A lysine on a helix, with an arginine beside it and a glutamate one turn away, marked the binding site on this target, an archaeal CBS domain-containing protein. The binder was a nanobody of 116 residues. All structures and binding effects described here were computed, and only experiments could confirm them.

Target sequence: MSNTTYVVIRYVVKMTMEQEMETRISVREIMTKEVVTAEGDMRASVAGEKMIAHNVGSLIIVEDGKPVGIVTERDMVRKIISENITPGSVTLRDLMTQPLISIRGDESLDEAARKMMRLDIRRLPVVEENKLVGIVTDTDIIAVSPGLTDILTNLIEMNRDHPPFSETKKISQGICERCDELSGTLEVIDGTSVCESCKDEIFR

Starting nanobody: EVQLVESGGGLVQAGGSLGLSCSASGLIFSILEEGWYRQAPGKQREFVARINGGGYAIYADTVKGRFTISRDNAKNTVYLQMNSLKPEDTAVYYCSSMTRNGRKYWGQGTLVTVSS

Predicted complex (target, then binder):
């Protein structure tokens, strides 16, 4: 076996191992461990001050030590400000997004990305044995796993409300939001990424 | 795609009660936030009530104590029970569903008229 052939074989094996290691990276390994939390009876106005003081865009709501919901800056805008609700008149329990959709720390980045896509969410609290241990975002996953970029780019594009002149977006690879299967050909229809099979079902 | 169909509107006398319902079709109703809005003639659409997936509700001050929002995830349906109705409650009532990223879907509306 020539030195050139041996070098090529070793290079290919190394690239394959690095790819598998990226897909095997656990959520625990990349998550943010310092998660800012709040109790459910906190008033939304106080929660706003807490977000500013801690420089965070979201709070995880805990009750009796267990994570039960999430409130984001966007929730403040769309559920309080846009509705002309006095922030001091509502609690985080009333405001928070429920049920809390979470992931375990031992799950893979692929599983996290698929869950974000299927449920149209960009942040996942990391929960183990009913304890909050971290939070992971779509941008956290993109930063360490280029192989998942197409999946998460589709989620990001979906959530930006693209201009109407972009009537359909062709996405070459990603998870179908209707059937939860990986597809090489996705199309965004009315804000939902669907495979050709599900597209046909929508239009029949 | 979420499609919303309201029903239950009509004419009722002041002090009376009326129940509205809204049937939703969509992929995952249980993770959507459900709401009711209303628009009186010549006025902007205003918030009435919202219920999260855990069953906690927020009400506009003008209806608190008189209206109750509820949901039945098994039937993909949200309800608005309206009691102690006033002429000021006369409006077209709209059901809404909101995704976790804030995308809203609207029903066609149902007219509620409260006569004095």
């Amino acid at each position: 076996m020539s030195n050139t052939t041996y070098v090529v074989i070793r290079y290919v094996v190394k690239m394959t191992m690095e790819q598998e290691m990226e897909t095997r990276i656990s959520v625990r390994e990349i998550m943010t461990k310092e998660v800012v939390t709040a109790e459910g009876d906190m008033r939304a106005s106080v929660a706003g001050e807490k977000m500013i003081a801690h420089n965070v865009g979201s709070l995880i709501i805990v009750e009796d030590g267990k994570p039960v919901g999430i409130v984001t800056e966007r929730d403040m805008v769309r559920k309080i400000i846009s509705e002309n609700i006095t922030p001091g008149s509502v609690t985080l329990r009333d405001l928070m997004t429920q049920p809390l959709i979470s992931i375990r720390g031992d799950e893979s980045l692929d599983e996290a990305a698929r869950k974000m896509m299927r449920l149209d969410i960009r942040r996942l609290p990391v929960v183990e044995e009913n304890k909050l241990v971290g939070i992971v975002t779509d941008t956290d996953i993109i930063a360490v796993s280029p192989g998942l970029t197409d999946i998460l780019t589709n989620l990001i594009e979906m959530n930006r409300d693209h201009p109407p002149f972009s009537e359909t977006k062709k996405i070459s690879q990603g998870i179908c939001e209707r059937c939860d299967e990986l597809s090489g050909t996705l199309e965004v229809i009315d804000g939902t990424s669907v495979c050709e099979s599900c597209k046909d079902e929508i239009f029949r | 795609e979420v499609q919303l169909v309201e029903s239950g509107g009509g004419l009722v006398q002041a002090g009376g009660s009326l129940g509205l319902s809204c049937s939703a079709s969509g992929l995952i109703f249980s993770i959507l936030e459900e709401g009711w809005y209303r628009q009186a003639p010549g006025k902007q659409r205003e918030f009435v009530a919202r219920i999260n997936g855990g069953g906690y509700a927020i009400y506009a001050d003008t209806v608190k104590g008189r209206f109750t929002i509820s949901r039945d995830n098994a039937k993909n349906t949200v309800y608005l029970q309206m009691n102690s109705l006033k002429p000021e409650d006369t409006a077209v009532y709209y059901c809404s569903s909101m995704t976790r990223n804030g995308r809203k879907y609207w029903g066609q509306g149902t007219l509620v008229t409260v006569s004095s």

Numbering ran sequentially along each chain, with no antibody scheme. In the starting model that lysine, the target's Lys79, formed a salt bridge with binder Glu33, while target Glu83 met binder Tyr37, Phe47, Arg50 and Lys104. CDR2 lay along the target from Val90 to Gln98, and CDR3 reached target Arg78 and Asp120. Each variant was made from, and compared with, the best design so far, called the parent.

The first mutation, N101Y, replaced a CDR3 asparagine that hydrogen-bonded to the side chain and backbone of target Asp120 and rested against Asp120 and Asn159. It was predicted to impair binding, and the parent stayed. The tyrosine lay against target Leu119 and Asp120 without those hydrogen bonds, suggesting that ring packing was a poor trade for a small polar amide.

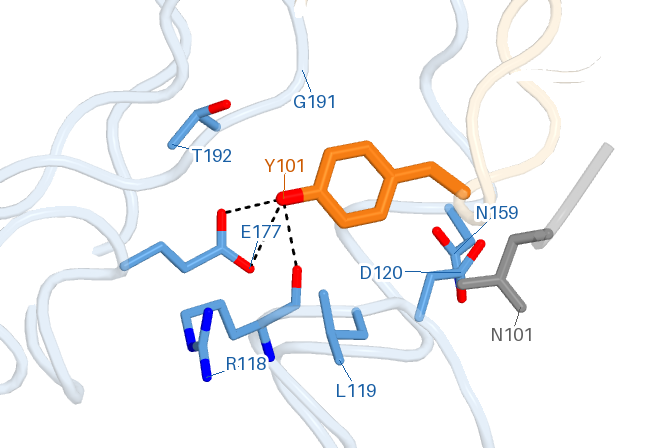
N101Y near target Leu119, Asp120 and Asn159, with the old side chain in gray, the new one in orange and target residues in blue. Dashes in these pictures mark polar contacts in a single prediction; the text goes by what most predictions agree on, which may be fewer bonds.

E33D shortened the CDR1 glutamate paired with target Lys79. The modelled binder was likely tighter and became the parent. Asp33 kept the salt bridge, and binder Ile31 gained packing against target Ile101 and Leu119, although binder Ile58 lost target Leu95. The shorter acid may have let CDR1 settle closer while still meeting the lysine.

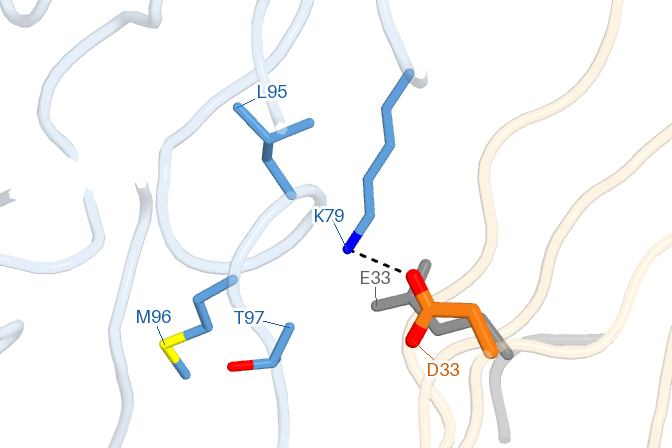
E33D with target Lys79, Leu95, Met96 and Thr97.

G53P and G54S changed adjacent CDR2 glycines. Gly53 shared a backbone hydrogen bond with target Gln98, which Gly54 only grazed. The pair was classed as lowering predicted affinity and was dropped. Ser54 bonded to Gln98, but Pro53 lost the backbone bond and the binder shifted, giving up its Ile31 packing and the bond from its Asn52 to the target's Met96 backbone. Proline has no backbone NH to donate, a plausible cause, though neither mutation was tested alone.

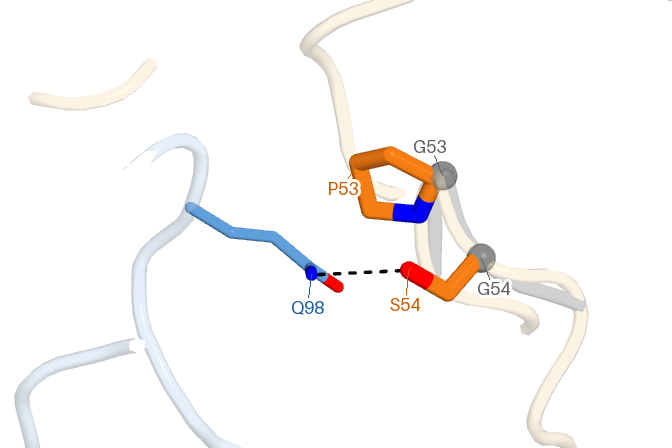
G53P and G54S beside target Gln98, with the old binder laid onto the new pose.

D33V put a branched hydrocarbon in place of the aspartate bridging to target Lys79. Against the parent, the computed effect on binding was strongly negative. Val33 hardly reached the lysine, and the binder moved, losing the Ile31 packing and the contact of its Phe47 with target Glu83. New polar contacts with target Asp94 and Gln98 apparently could not make up for these losses, and Asp33 stayed.

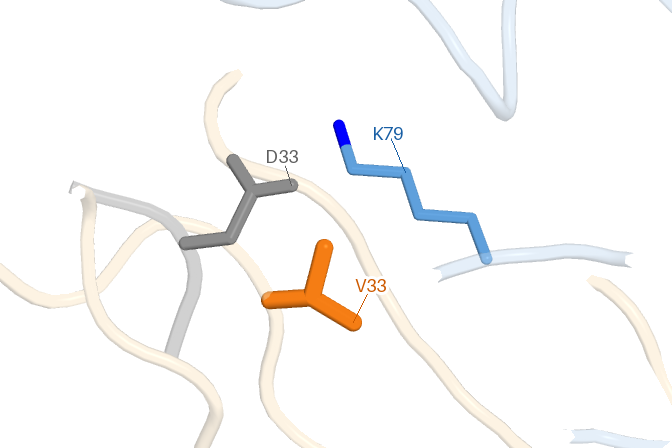
D33V beside target Lys79.

The next variant combined D33G, at the partner of target Lys79, with I58H, at a CDR2 isoleucine resting on target Val90 and Asp94. It was predicted to bind far less tightly than the parent and was discarded. No reliable bound arrangement emerged, so there were no new contacts to interpret. Removing a salt bridge while disturbing a nonpolar contact may have been too much, but the two effects could not be separated.

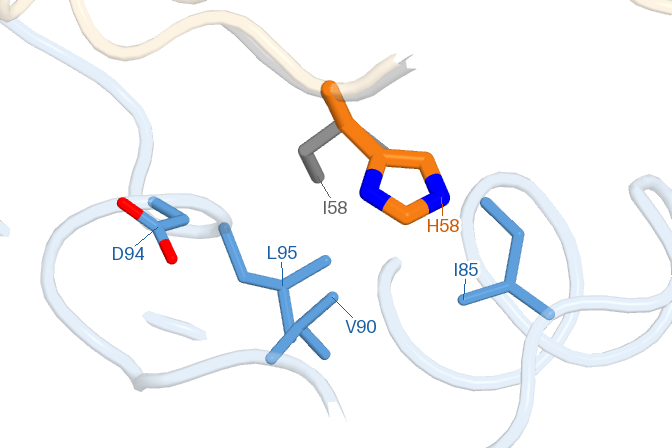
I58H laid onto the earlier design's pose, with target Ile85, Val90, Asp94 and Leu95.

G102S added a small polar side chain where CDR3 just brushed target Arg78. It did not move predicted binding and was not kept. Ser102 packed against target Arg74 and Arg78, and its backbone hydrogen-bonded to Arg78. Why these added contacts brought no gain was unclear.

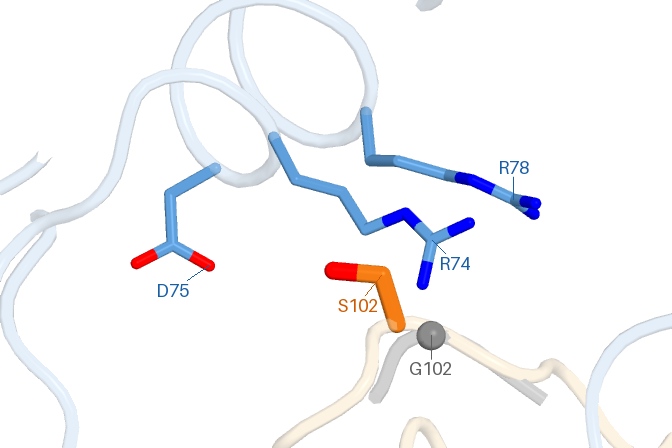
G102S with target Arg74, Asp75 and Arg78.

G54P and G102P placed prolines at binder glycines that lightly touched target Gln98 and Arg78, respectively. The modelled binder was likely looser than the parent, which was retained. Both prolines stayed at the margin of the interface. The binder shifted, bringing its Ile58 onto target Ile85 but losing its Ile31 packing and the Asn52 bond to target Met96. One or both loops may have needed glycine's backbone freedom.

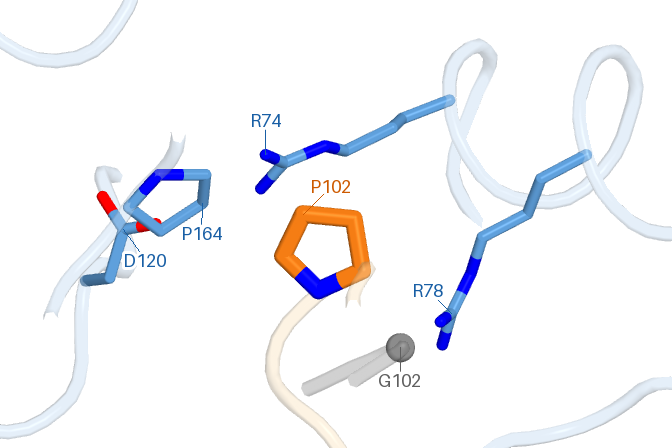
G102P near target Arg74, Arg78 and Asp120, with the old binder laid onto the new pose.

I31N and R103Y came together. Binder Ile31 had packed against target Ile101 and Leu119, whereas binder Arg103 only skimmed target Pro163 and Pro164. The variant was rated as preserving predicted affinity and was not adopted. In a shifted pose, Asn31 grazed target Gln98 and Pro99, and Tyr103 lay against Pro163. CDR2 gained contacts with target Gln98 and Ile85, while binder Arg100 left target Ile121. Gains and losses may have cancelled.

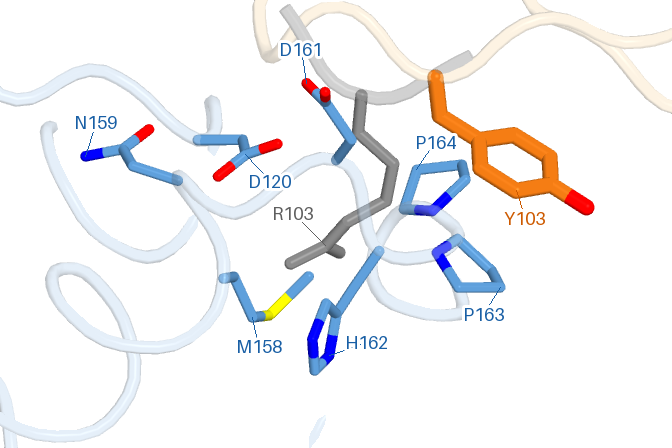
R103Y with target residues including Asp120, Pro163 and Pro164.

S30E introduced an acid at a CDR1 serine that scarcely reached target Gln98 and Pro99. The computed effect on binding was flat, so the serine stayed. Glu30 was equally peripheral, although binder Ile58 regained target Leu95. Position 30 probably lay too far out for its charge to matter.

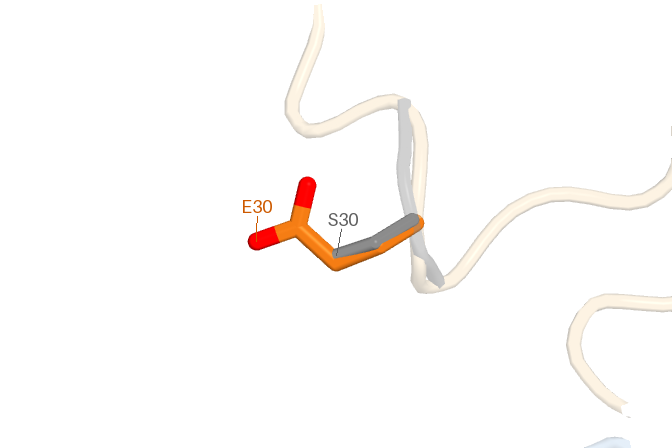
S30E, with the old binder laid onto the new pose and no target residue close enough to draw.

E34Q and M98E neutralized a CDR1 glutamate with no lasting target contact and put an acid at a CDR3 methionine lying against target Arg78 and Lys79. This variant was predicted to bind more tightly, and both mutations passed into the parent. Binder Glu98 formed a salt bridge with Arg78. As the pose adjusted, binder Ile31 gained target Pro99, and binder Ile58 gained target Ile85 and Leu95. An acid plausibly suited this basic stretch of helix, but neither mutation could be credited separately.

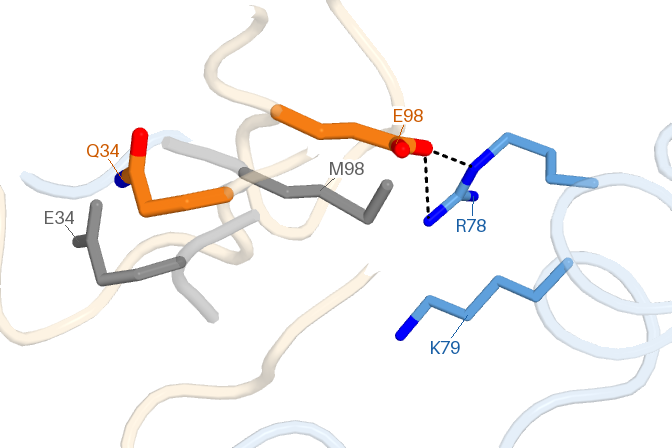
M98E and E34Q, with target Arg78 and Lys79.

Y56D exchanged a CDR2 tyrosine, which leaned on target Arg93, for a short acid. It left predicted binding about where it was and was set aside. Asp56 still packed against Arg93 but also sat near target Asp94, so repulsion may have offset any attraction to the arginine.

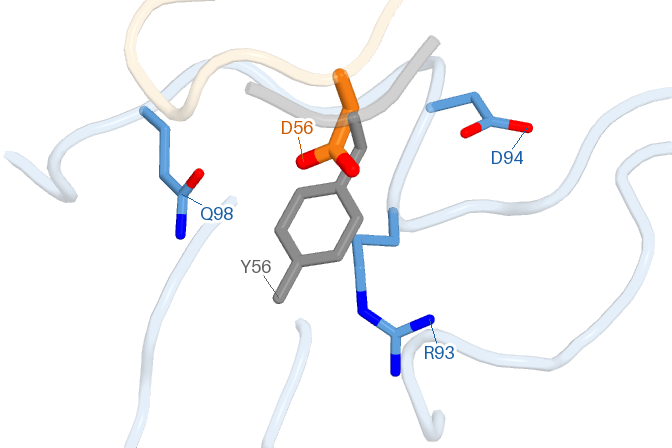
Y56D with target Arg93, Asp94 and Gln98.

Y56F removed only the hydroxyl from the same tyrosine on target Arg93. The modelled binder was likely on par with the parent, which kept Tyr56. The ring still lay against Arg93, and binder Glu98 added packing with target Arg78. Together, the two substitutions suggested that neither hydroxyl nor ring was essential.

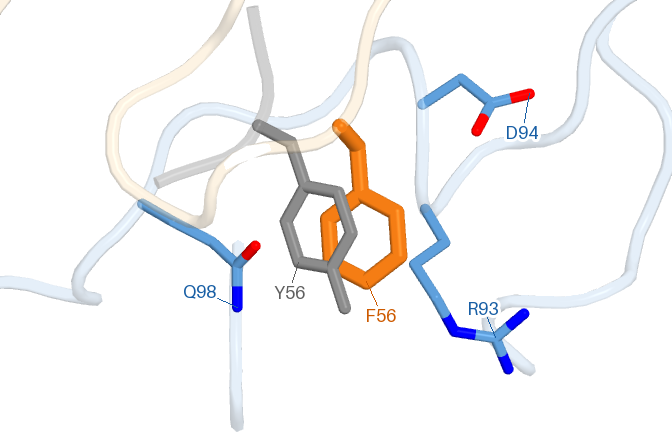
Y56F with target Arg93, Asp94 and Gln98.

D33G, this time alone, removed the side chain paired with target Lys79. It was classed as lowering predicted affinity, and Asp33 remained. Gly33 made no stable contact, and new hydrogen bonds from binder Gly54 to target Gln98 and from binder Asn101 to the target's Asp120 backbone did not compensate. As with valine, the missing charge pair was the likely cause. Because the parent had changed, the larger drop seen earlier with I58H could not simply be assigned to histidine.

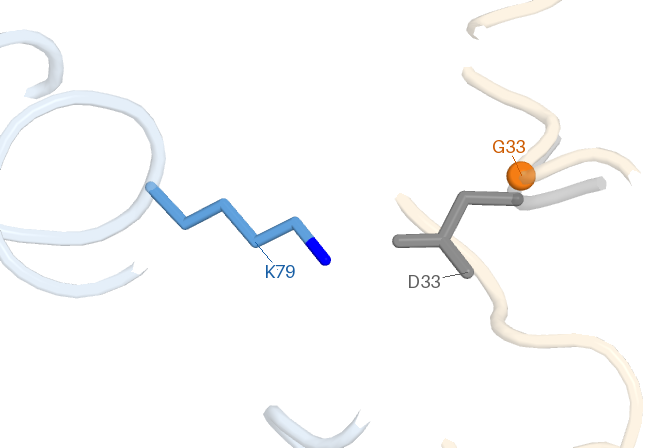
D33G beside target Lys79.

R100Q altered a CDR3 arginine that packed against target Thr97, Ile101 and Ile121 and hydrogen-bonded to the target backbone at Gln98 and Pro99. The computed effect on binding was positive, making this the parent. Gln100 gave up those bonds and Ile101 but kept Thr97 and Ile121, and its backbone bonded to target Arg78. Binder Asn101 also gained a backbone-to-backbone bond with target Asp120. A shorter, neutral side chain may have fitted better on a partly nonpolar surface near several target arginines.

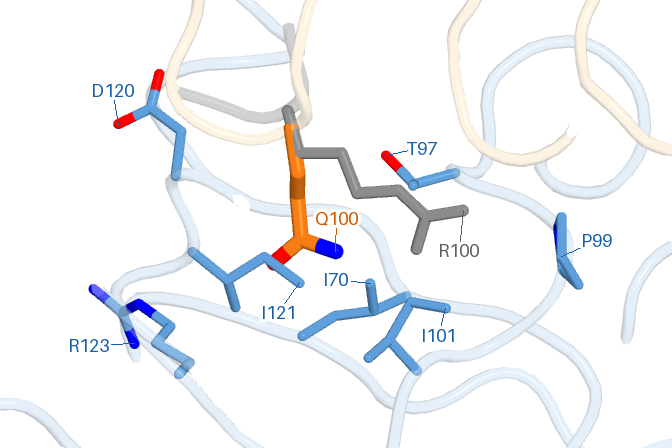
R100Q with target residues including Thr97, Ile101, Ile121 and Arg123.

Y59F took the hydroxyl from a CDR2 tyrosine in only faint contact with target Ile85. The variant was expected to bind about as tightly as the parent and was not carried forward. Phe59 was just as marginal, so the hydroxyl probably contributed little.

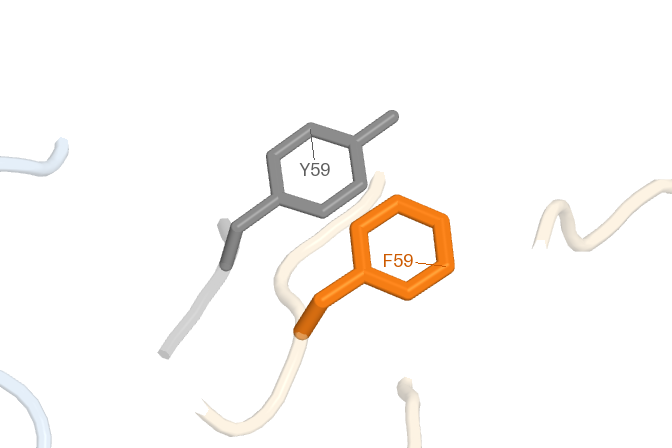
Y59F, with no target residue close enough to draw.

The best design overall carried E33D, E34Q, M98E and R100Q. It was predicted to bind far better than the starting nanobody, and its interface was modelled with confidence.

Final nanobody: EVQLVESGGGLVQAGGSLGLSCSASGLIFSILDQGWYRQAPGKQREFVARINGGGYAIYADTVKGRFTISRDNAKNTVYLQMNSLKPEDTAVYYCSSETQNGRKYWGQGTLVTVSS

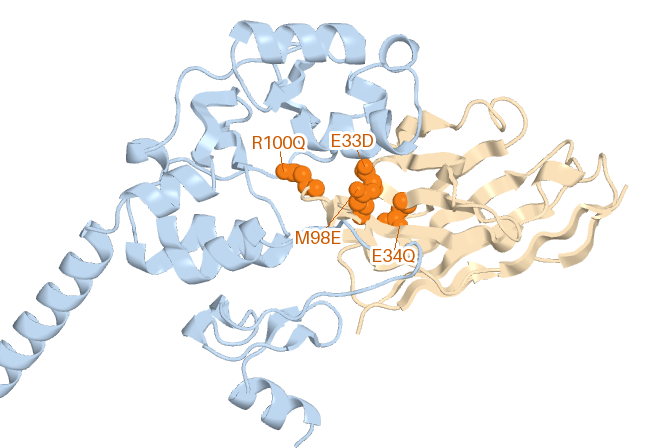
The whole final complex, with the target in pale blue, the binder in pale orange and side chains that differ from the start as orange spheres.

The predictions favored a binder that matched the charges of the target's helix: a short acid at position 33 for Lys79, and probably Glu98 for Arg78, though that was tested only alongside Gln34. In CDR3 they preferred neutral Gln100 to arginine against target Thr97 and Ile121, and hydrogen-bonding Asn101 to tyrosine at target Asp120. Binder Tyr37, Phe47 and Arg50, never varied, surrounded target Glu83. Binder Ile31 and Ile58 supplied nonpolar packing, while Asn52 and Gly53 bonded to the target's backbone. Binder positions 30, 56 and 59 tolerated the substitutions tried. The predictions argued against the proline-containing combinations at the binder's loop glycines and, most consistently, against removing the acid that faced target Lys79.